# Editing a nanobody against a DUF4911 protein

The target, a DUF4911 domain-containing protein from Desulfobacterales: MSGDSVKTISQSYSIDRKFVGFVKFIFEAYDGIAVVETIIPQTAVIKLHIAPGCESDVAGVICELKKDIMIEPFSGTAVGSF

The starting nanobody: QVQLQESGGGLVQAGGSLRLSCAASGSISGILYNGWYRQAPGKEREQVAGIFSSGYTNYADSVKGRFTISRDNDTVYLQMNSLKPEDTAVYYCAAPALDDDDEDETVAYWGQGTQVTVSS

Computed backbone of the complex, before any changes:
């Protein structure tokens, strides 16, 4: 009996909270490549639940968004590679 | 403060082509993405295609290879080739805005819709 044996890839990002709705609208337009969850509304921090096999599509959308809005990877609990 | 107006819909035979236009007016400098959506009777609205201001595009699988989105200044086009009866729907142009207001959601602008009917 296991927990999550297969799951979507998750990536978190820090963005200005006024852009959360825009980012959600964009990913909804890409039907099924990722679901956007707001995990810290105040800043904001969003999490993308990326569908298997859609990692490059999501990366492309993020690349385009970065041209106009500040999007930085968020790693609130990351253990460094040290 | 942004108005979107679709045109180009109509009745066409299966296998035919139509070109939809979406003209934007008002405060359009903040529009970074335009999308085409459609809604058939009794169905949920679905995305068809979208285009970033940079020219980067996306398409629904059901229209890939048949539809082409493009833009020229403040007009967005949807070229629809090899039309099928299942493409029959009201087609909407939409643009999420990056307006700076005191809400934390982006305002989305929608056109009134243009009917596309594909007969066999």
């Amino acid at each position: 009996m296991s927990g999550d044996s297969v799951k979507t890839i998750s990536q978190s990002y820090s963005i200005d909270r006024k852009f959360v709705g825009f980012v959600k609208f964009i990913f909804e337009a890409y039907d099924g490549i990722a679901v956007v969850e707001t995990i810290i509304p105040q800043t904001a921090v969003i999490k993308l639940h990326i569908a298997p096999g859609c990692e490059s599509d999501v990366a492309g959308v993020i690349c385009e968004l970065k041209k106009d809005i500040m999007i930085e990877p968020f790693s609130g609990t990351a253990v460094g590679s040290f | 403060q942004v108005q979107l107006q679709e045109s180009g819909g109509g009745l066409v035979q299966a296998g035919g082509s139509l070109r939809l236009s979406c003209a934007a007016s008002g405060s359009i400098s903040g529009i970074l993405y335009n999308g085409w959506y459609r809604q058939a009777p009794g169905k949920e609205r679905e995305q068809v295609a979208g285009i970033f201001s940079s020219g980067y595009t996306n398409y629904a699988d059901s229209v890939k290879g048949r539809f082409t989105i493009s833009r020229d200044n403040d007009t967005v086009y949807l070229q629809m080739n090899s039309l099928k009866p299942e493409d029959t729907a009201v087609y909407y142009c939409a643009a999420p805005a990056l307006d700076d207001d005191d809400e934390d959601e982006t305002v989305a602008y929608w056109g009134q819709g243009t009917q596309v009917t594909v007969s066999s």

The site is largely helical. Target residues Phe19, Phe22, Phe25, Ile26, Ala29 and Tyr30 form a hydrophobic surface, with acidic Glu64 and Asp68 alongside. Numbering is sequential along each chain, not by an antibody scheme.

All structures and effects here are computed predictions, not measurements. Each variant is made from, and compared with, the template: the best design so far.

## S54N and T106S

Problem: How do S54N and T106S change predicted binding?

Solution: They erode it sharply. In the template, Ser54 hydrogen-bonds to target Glu64 and Thr106 rests against target Gly21. Asparagine may alter the bond's geometry and serine lacks threonine's methyl, but the variant cannot be placed reliably enough to tell which matters.

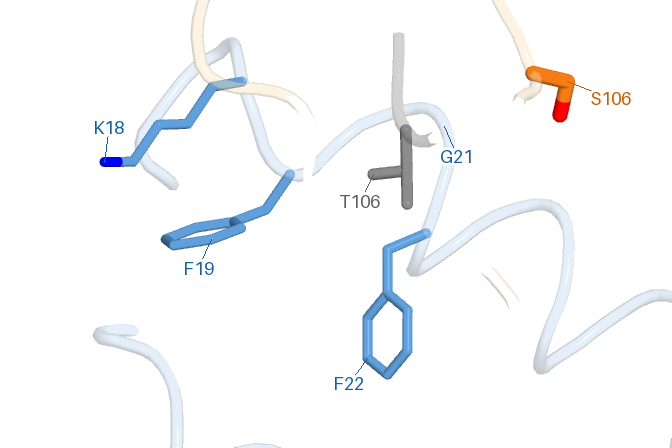
T106S near target Gly21 and Phe22, overlaid on the earlier pose, with the old side chain gray, the new orange and target residues blue. Throughout, dashed lines are the polar contacts of just the one model drawn; only those that persist from model to model count as bonds in the text.

## Y56R and L98D

Problem: Do Y56R and L98D strengthen predicted binding?

Solution: No, it gets much weaker. Tyr56 lies against target Gly60 and Glu64, and Leu98 against target Phe19 and Phe22. Both edits put charges in place of packing groups, though the variant's own contacts are uncertain.

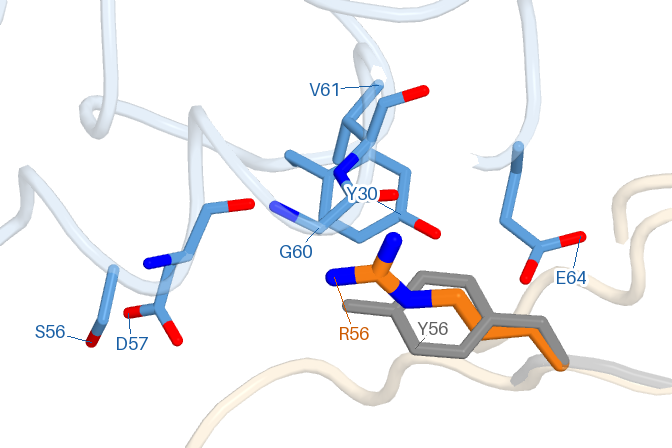
Y56R near target Gly60 and Glu64, overlaid on the earlier pose.

## F52N and D100E

Problem: I'm considering ordering F52N with D100E. Should it bind better or worse than the template?

Solution: Far worse, by prediction, and no dependable pose emerges. Phe52 in CDR2 contacts target Ile26, Tyr30 and Glu64, whereas Asp100 only grazes target Lys18. Trading the ring for a small amide is the likelier cause.

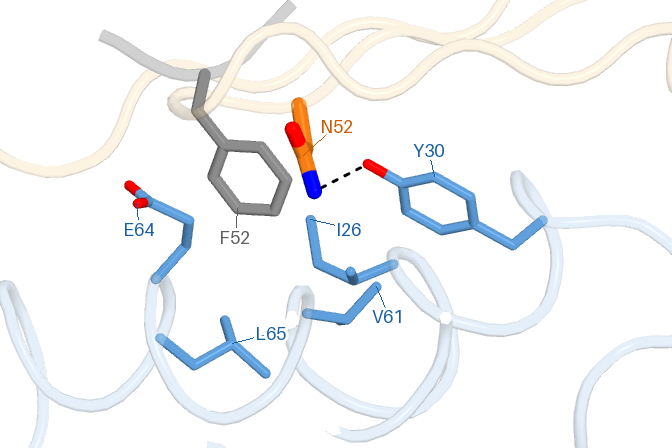
F52N beside target Ile26, Tyr30 and Glu64.

## S53R and E103P

Problem: S53R with E103P: keep or toss?

Solution: Keep; predicted binding improves, and this becomes the template. Ser53 hardly reaches target Asp68, but the long, positive arginine forms a salt bridge with it. Glu103 has no lasting contact, while proline meets target Arg17 and makes a backbone hydrogen bond with target Gly21, perhaps by stiffening CDR3. Binder Thr106 also gains target Phe25. Either edit could be responsible.

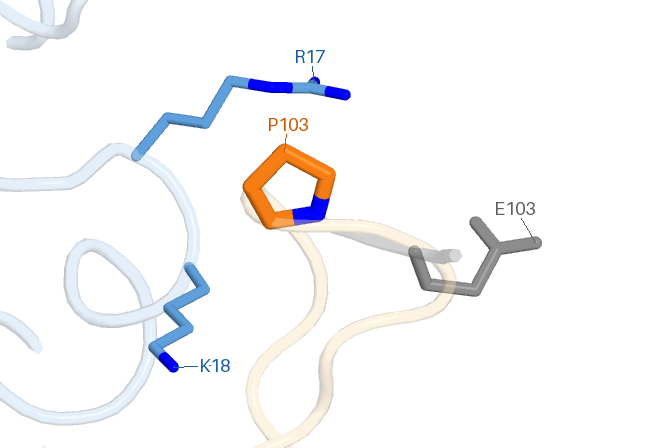
E103P near target Arg17 and Lys18, with the old binder overlaid on the new pose.

## N58Y and L98D

Problem: True or false: with N58Y and L98D, predicted binding falls below the template's.

Solution: True, far below. Tyr58 touches target Tyr30, as asparagine does. Asp98 retains target Phe19 but loses Phe22, so reduced hydrophobic cover may contribute in this setting.

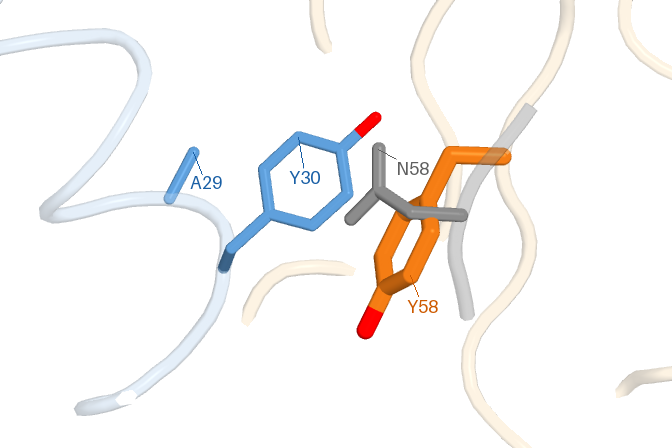
N58Y beside target Ala29 and Tyr30.

## P96V and D100Y

Problem: What do P96V and D100Y do to modelled binding?

Solution: They erode it greatly, leaving no trustworthy pose. Pro96 sits against target Phe22 and Phe25, while Asp100 is peripheral. Valine is also hydrophobic, so proline's shape or backbone restraint may matter, although the new tyrosine could interfere too.

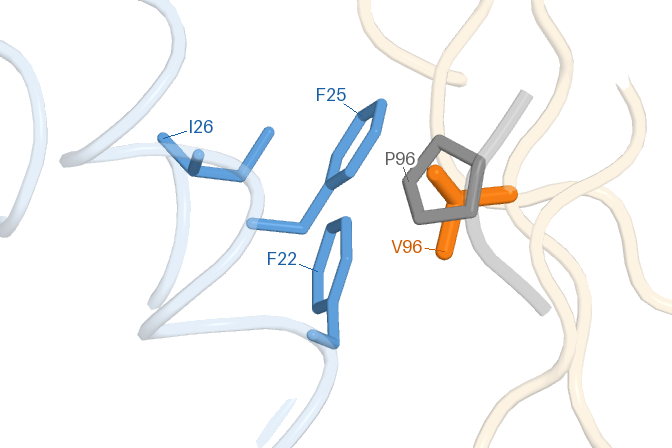
P96V beside target Phe22 and Phe25.

## N58E and P96Y

Problem: Is the binder expected to hold more tightly with N58E and P96Y?

Solution: No, much more weakly. Glutamate brings a charge to the position beside target Tyr30, and tyrosine may crowd the space proline fills against target Phe22 and Phe25. The pose is too uncertain to confirm either idea.

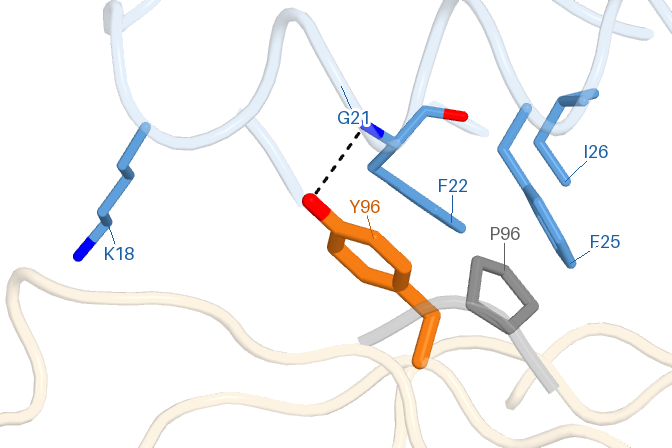
P96Y beside target Phe22, Phe25 and Ile26.

## F52W and E105R

Problem: Before I order F52W with E105R, is its predicted binding better or worse?

Solution: Neither; it is about the same, so the template stays. Trp52 keeps target Ile26, Glu64 and Leu65, reaches Phe22, and hydrogen-bonds to Tyr30 where phenylalanine only packs. Position 105 just brushes target Gly21 with either charge. The contacts do not explain why nothing is gained.

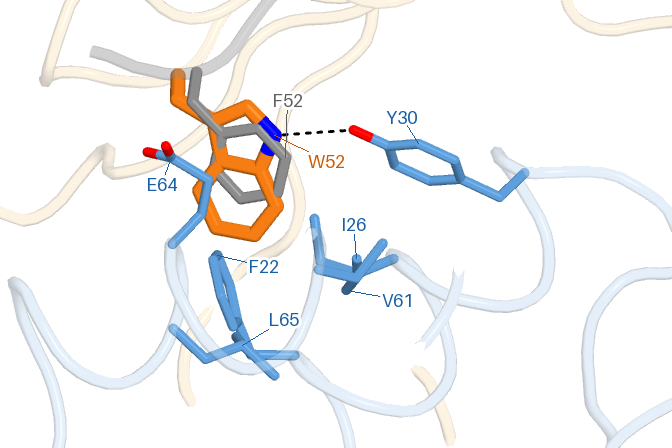
F52W among target Phe22, Ile26, Tyr30 and Leu65.

## F52W and D104Y

Problem: Keep or toss F52W with D104Y?

Solution: Keep; modelled binding improves, giving a new template. Trp52 makes the contacts just described. Asp104 skims target Thr38 and Pro41, whereas tyrosine settles against Pro41, a favorable pairing of rings. Binder Tyr33 gains target Tyr30, Asp99 gains target Phe19, and Asp100 forms a backbone hydrogen bond with target Lys18. Comparison with the previous variant points toward Tyr104, though neither edit is tested alone.

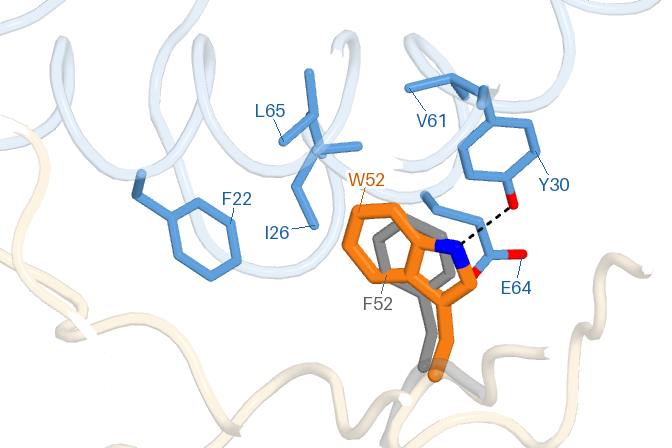
F52W among target Phe22, Ile26, Tyr30 and Glu64.

## Y33L, T57R and D99P

Problem: True or false: Y33L, T57R and D99P lower predicted binding.

Solution: True, it drops. Tyr33 in CDR1 spans target Ile26, Ala29 and Tyr30, but leucine reaches only Ile26. Position 57 stays out of contact, and Pro99 preserves contacts with target Lys18 and Phe19. The hydrogen bonds from binder Trp52 and Asp100 disappear despite gains elsewhere. The missing ring is a plausible cause.

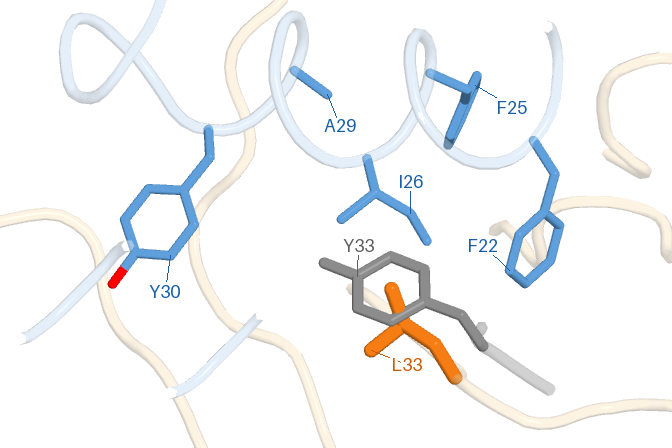
Y33L beside target Ile26, Ala29 and Tyr30.

## P96G and L98F

Problem: Briefly, how do P96G and L98F affect computed binding?

Solution: They erode it severely, with no reliable placement. Glycine removes the ring facing target Phe22 and Phe25 and likely loosens CDR3. Phenylalanine may also fit poorly where Leu98 meets target Phe19, Phe22 and Ile69.

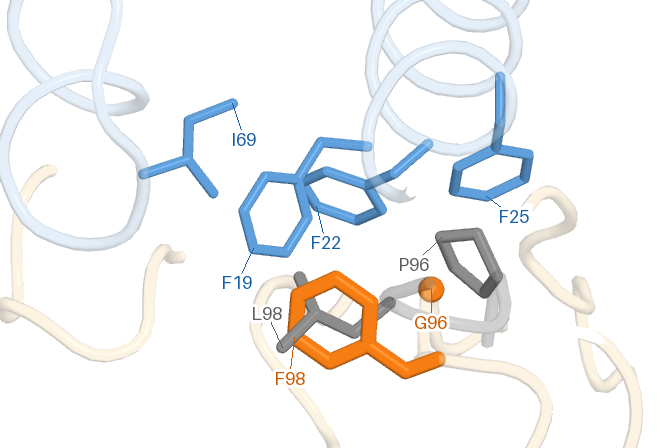
P96G and L98F near target Phe19, Phe22, Phe25 and Ile69.

## Y33V and D99W

Problem: Do Y33V and D99W strengthen modelled binding?

Solution: No, it becomes far weaker. Short Val33 only grazes target Phe22 and Ile26, giving up tyrosine's broad coverage. Trp99 loses aspartate's contacts with target Lys18 and Phe19, and the neighboring backbone bond from Asp100 goes too. Both losses may count.

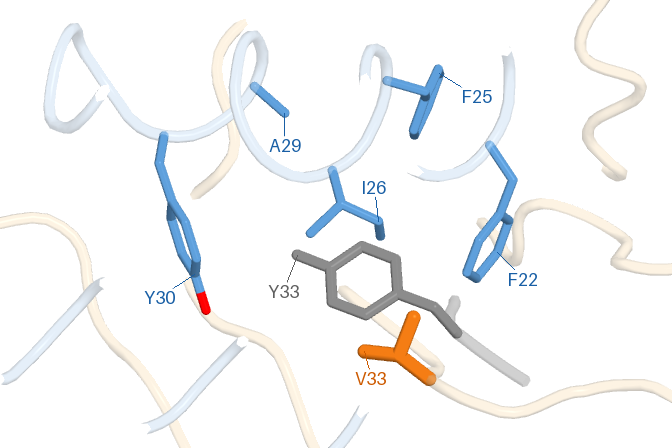
Y33V near target Phe22, Ile26 and Tyr30.

## S54K and N58L

Problem: I might order S54K with N58L. Would it bind better or worse?

Solution: Much worse, according to the prediction. Lysine might seem suited to target Glu64, but could be too long to replace serine's short hydrogen bond. Leucine removes the polar group beside target Tyr30. Without a credible pose, the cause stays open.

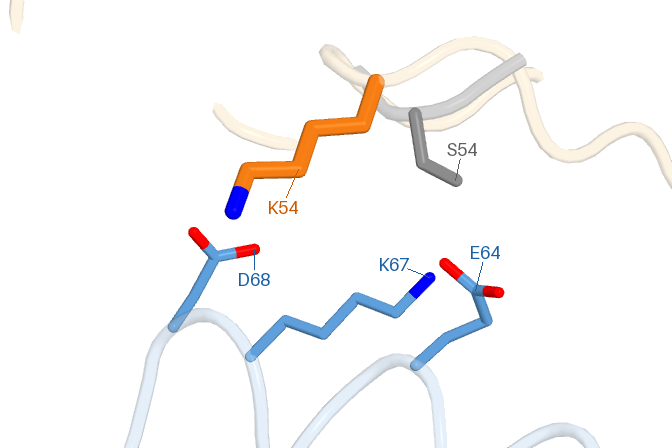
S54K near target Glu64, Lys67 and Asp68.

## Y33N, Y56Q and N58M

Problem: Y33N, Y56Q and N58M: keep or toss?

Solution: Toss; predicted binding worsens greatly. Asn33 retains only target Ile26, Gln56 keeps target Glu64 but loses Gly60, and Met58 still meets target Tyr30. Binder Trp52 loses its hydrogen bond and Asp99 its contacts. Again, a smaller residue 33 accompanies a decline, suggesting that tyrosine's reach matters.

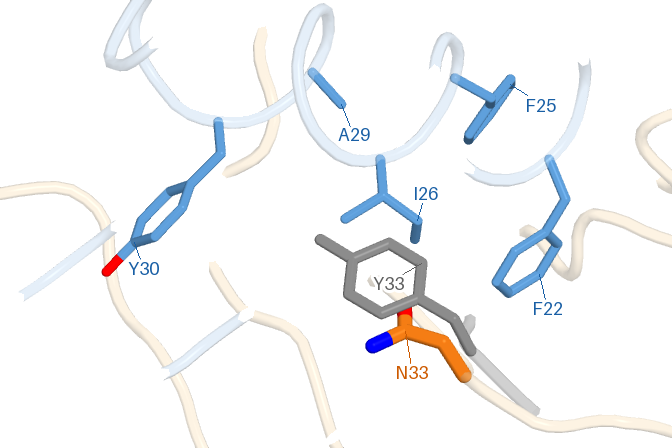
Y33N beside target Ile26, Ala29 and Tyr30.

## L32Q and A94F

Problem: True or false: with L32Q and A94F, the binder is expected to bind less well.

Solution: True, it falls behind. Leu32 touches target Phe22 and Asp68; polar glutamine keeps only Asp68. Phe94 reaches target Phe25, which alanine does not, but binder Tyr37 loses that contact, perhaps displaced. The Arg53 salt bridge also disappears.

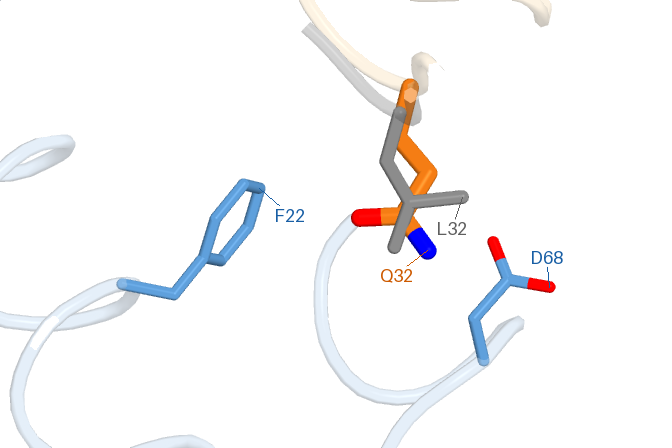
L32Q beside target Phe22 and Asp68.

## L32Q and Y104V

Problem: What effect do L32Q and Y104V have on predicted binding?

Solution: They erode it. This time Gln32 keeps both target Phe22 and Asp68, though an amide probably suits the ring less than leucine does. Val104 loses target Pro41, and binder Tyr33 loses target Tyr30. The result is consistent with a useful Tyr104, without isolating it.

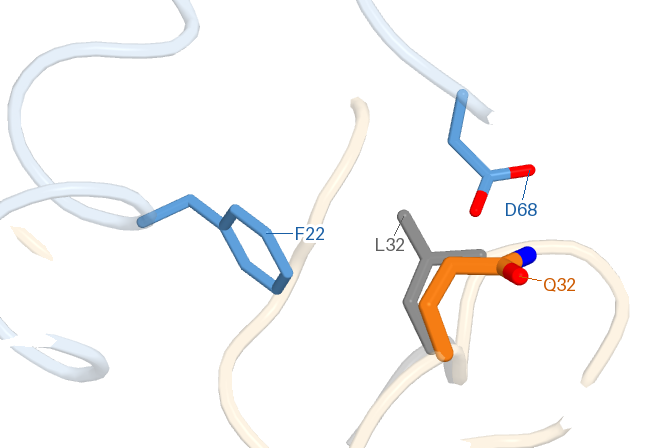
L32Q next to target Phe22 and Asp68.

## Y56G, N58Y and L98D

Problem: Do Y56G, N58Y and L98D strengthen computed binding?

Solution: Yes, and they are carried forward. Gly56 gives up target Gly60 and scarcely touches Glu64. Tyr58 maintains contact with target Tyr30, while Asp98 keeps target Phe19 but loses Phe22 and Ile69. Binder Tyr37 and Gln47 gain contacts with target Ala29, and Trp52 with target Val61, although Tyr33 and Asp99 lose some.

Earlier, N58Y with L98D fares far worse. Removing Tyr56 may give Tyr58 room or let CDR2 settle closer, but the template has also acquired Trp52 and Tyr104, so Y56G cannot take sole credit.

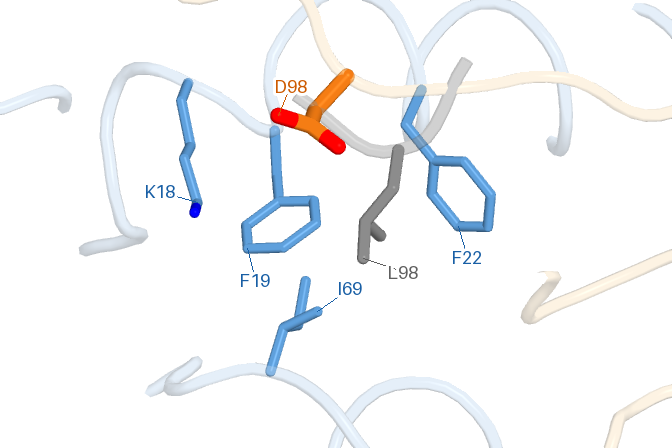
L98D near target Phe19, Phe22 and Ile69.

## What this target wants

The best design carries F52W, S53R, Y56G, N58Y, L98D, E103P and D104Y. Its predicted binding is far better than the start's, with moderate confidence in the modelled interface.

Its sequence: QVQLQESGGGLVQAGGSLRLSCAASGSISGILYNGWYRQAPGKEREQVAGIWRSGGTYYADSVKGRFTISRDNDTVYLQMNSLKPEDTAVYYCAAPADDDDDPYETVAYWGQGTQVTVSS

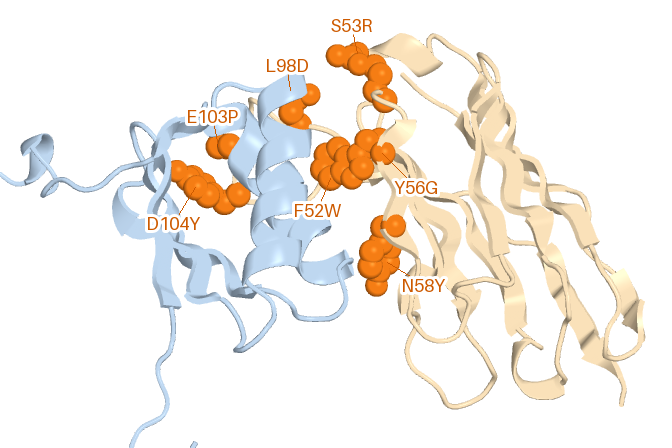
The final complex, with the target pale blue, the binder pale orange and changed side chains as orange spheres.

The predictions favor broad coverage of target Phe22, Phe25, Ile26 and Tyr30, using hydrophobic Leu32, aromatic Tyr33, a large ring at 52 and compact Pro96. At the acidic edge, they favor small Ser54 bonding to target Glu64 and positive Arg53 pairing with target Asp68. In CDR3, Pro103 and aromatic Tyr104 extend the interface to target Arg17 and Pro41.

They disfavor variants that shrink 33 or 52, make 32 polar, enlarge 54 or replace Pro96, though each such edit comes with others. Positions 56, 58 and 98 depend on context: Tyr58 and Asp98 are favored only alongside Gly56, in the template carrying Trp52 and Tyr104.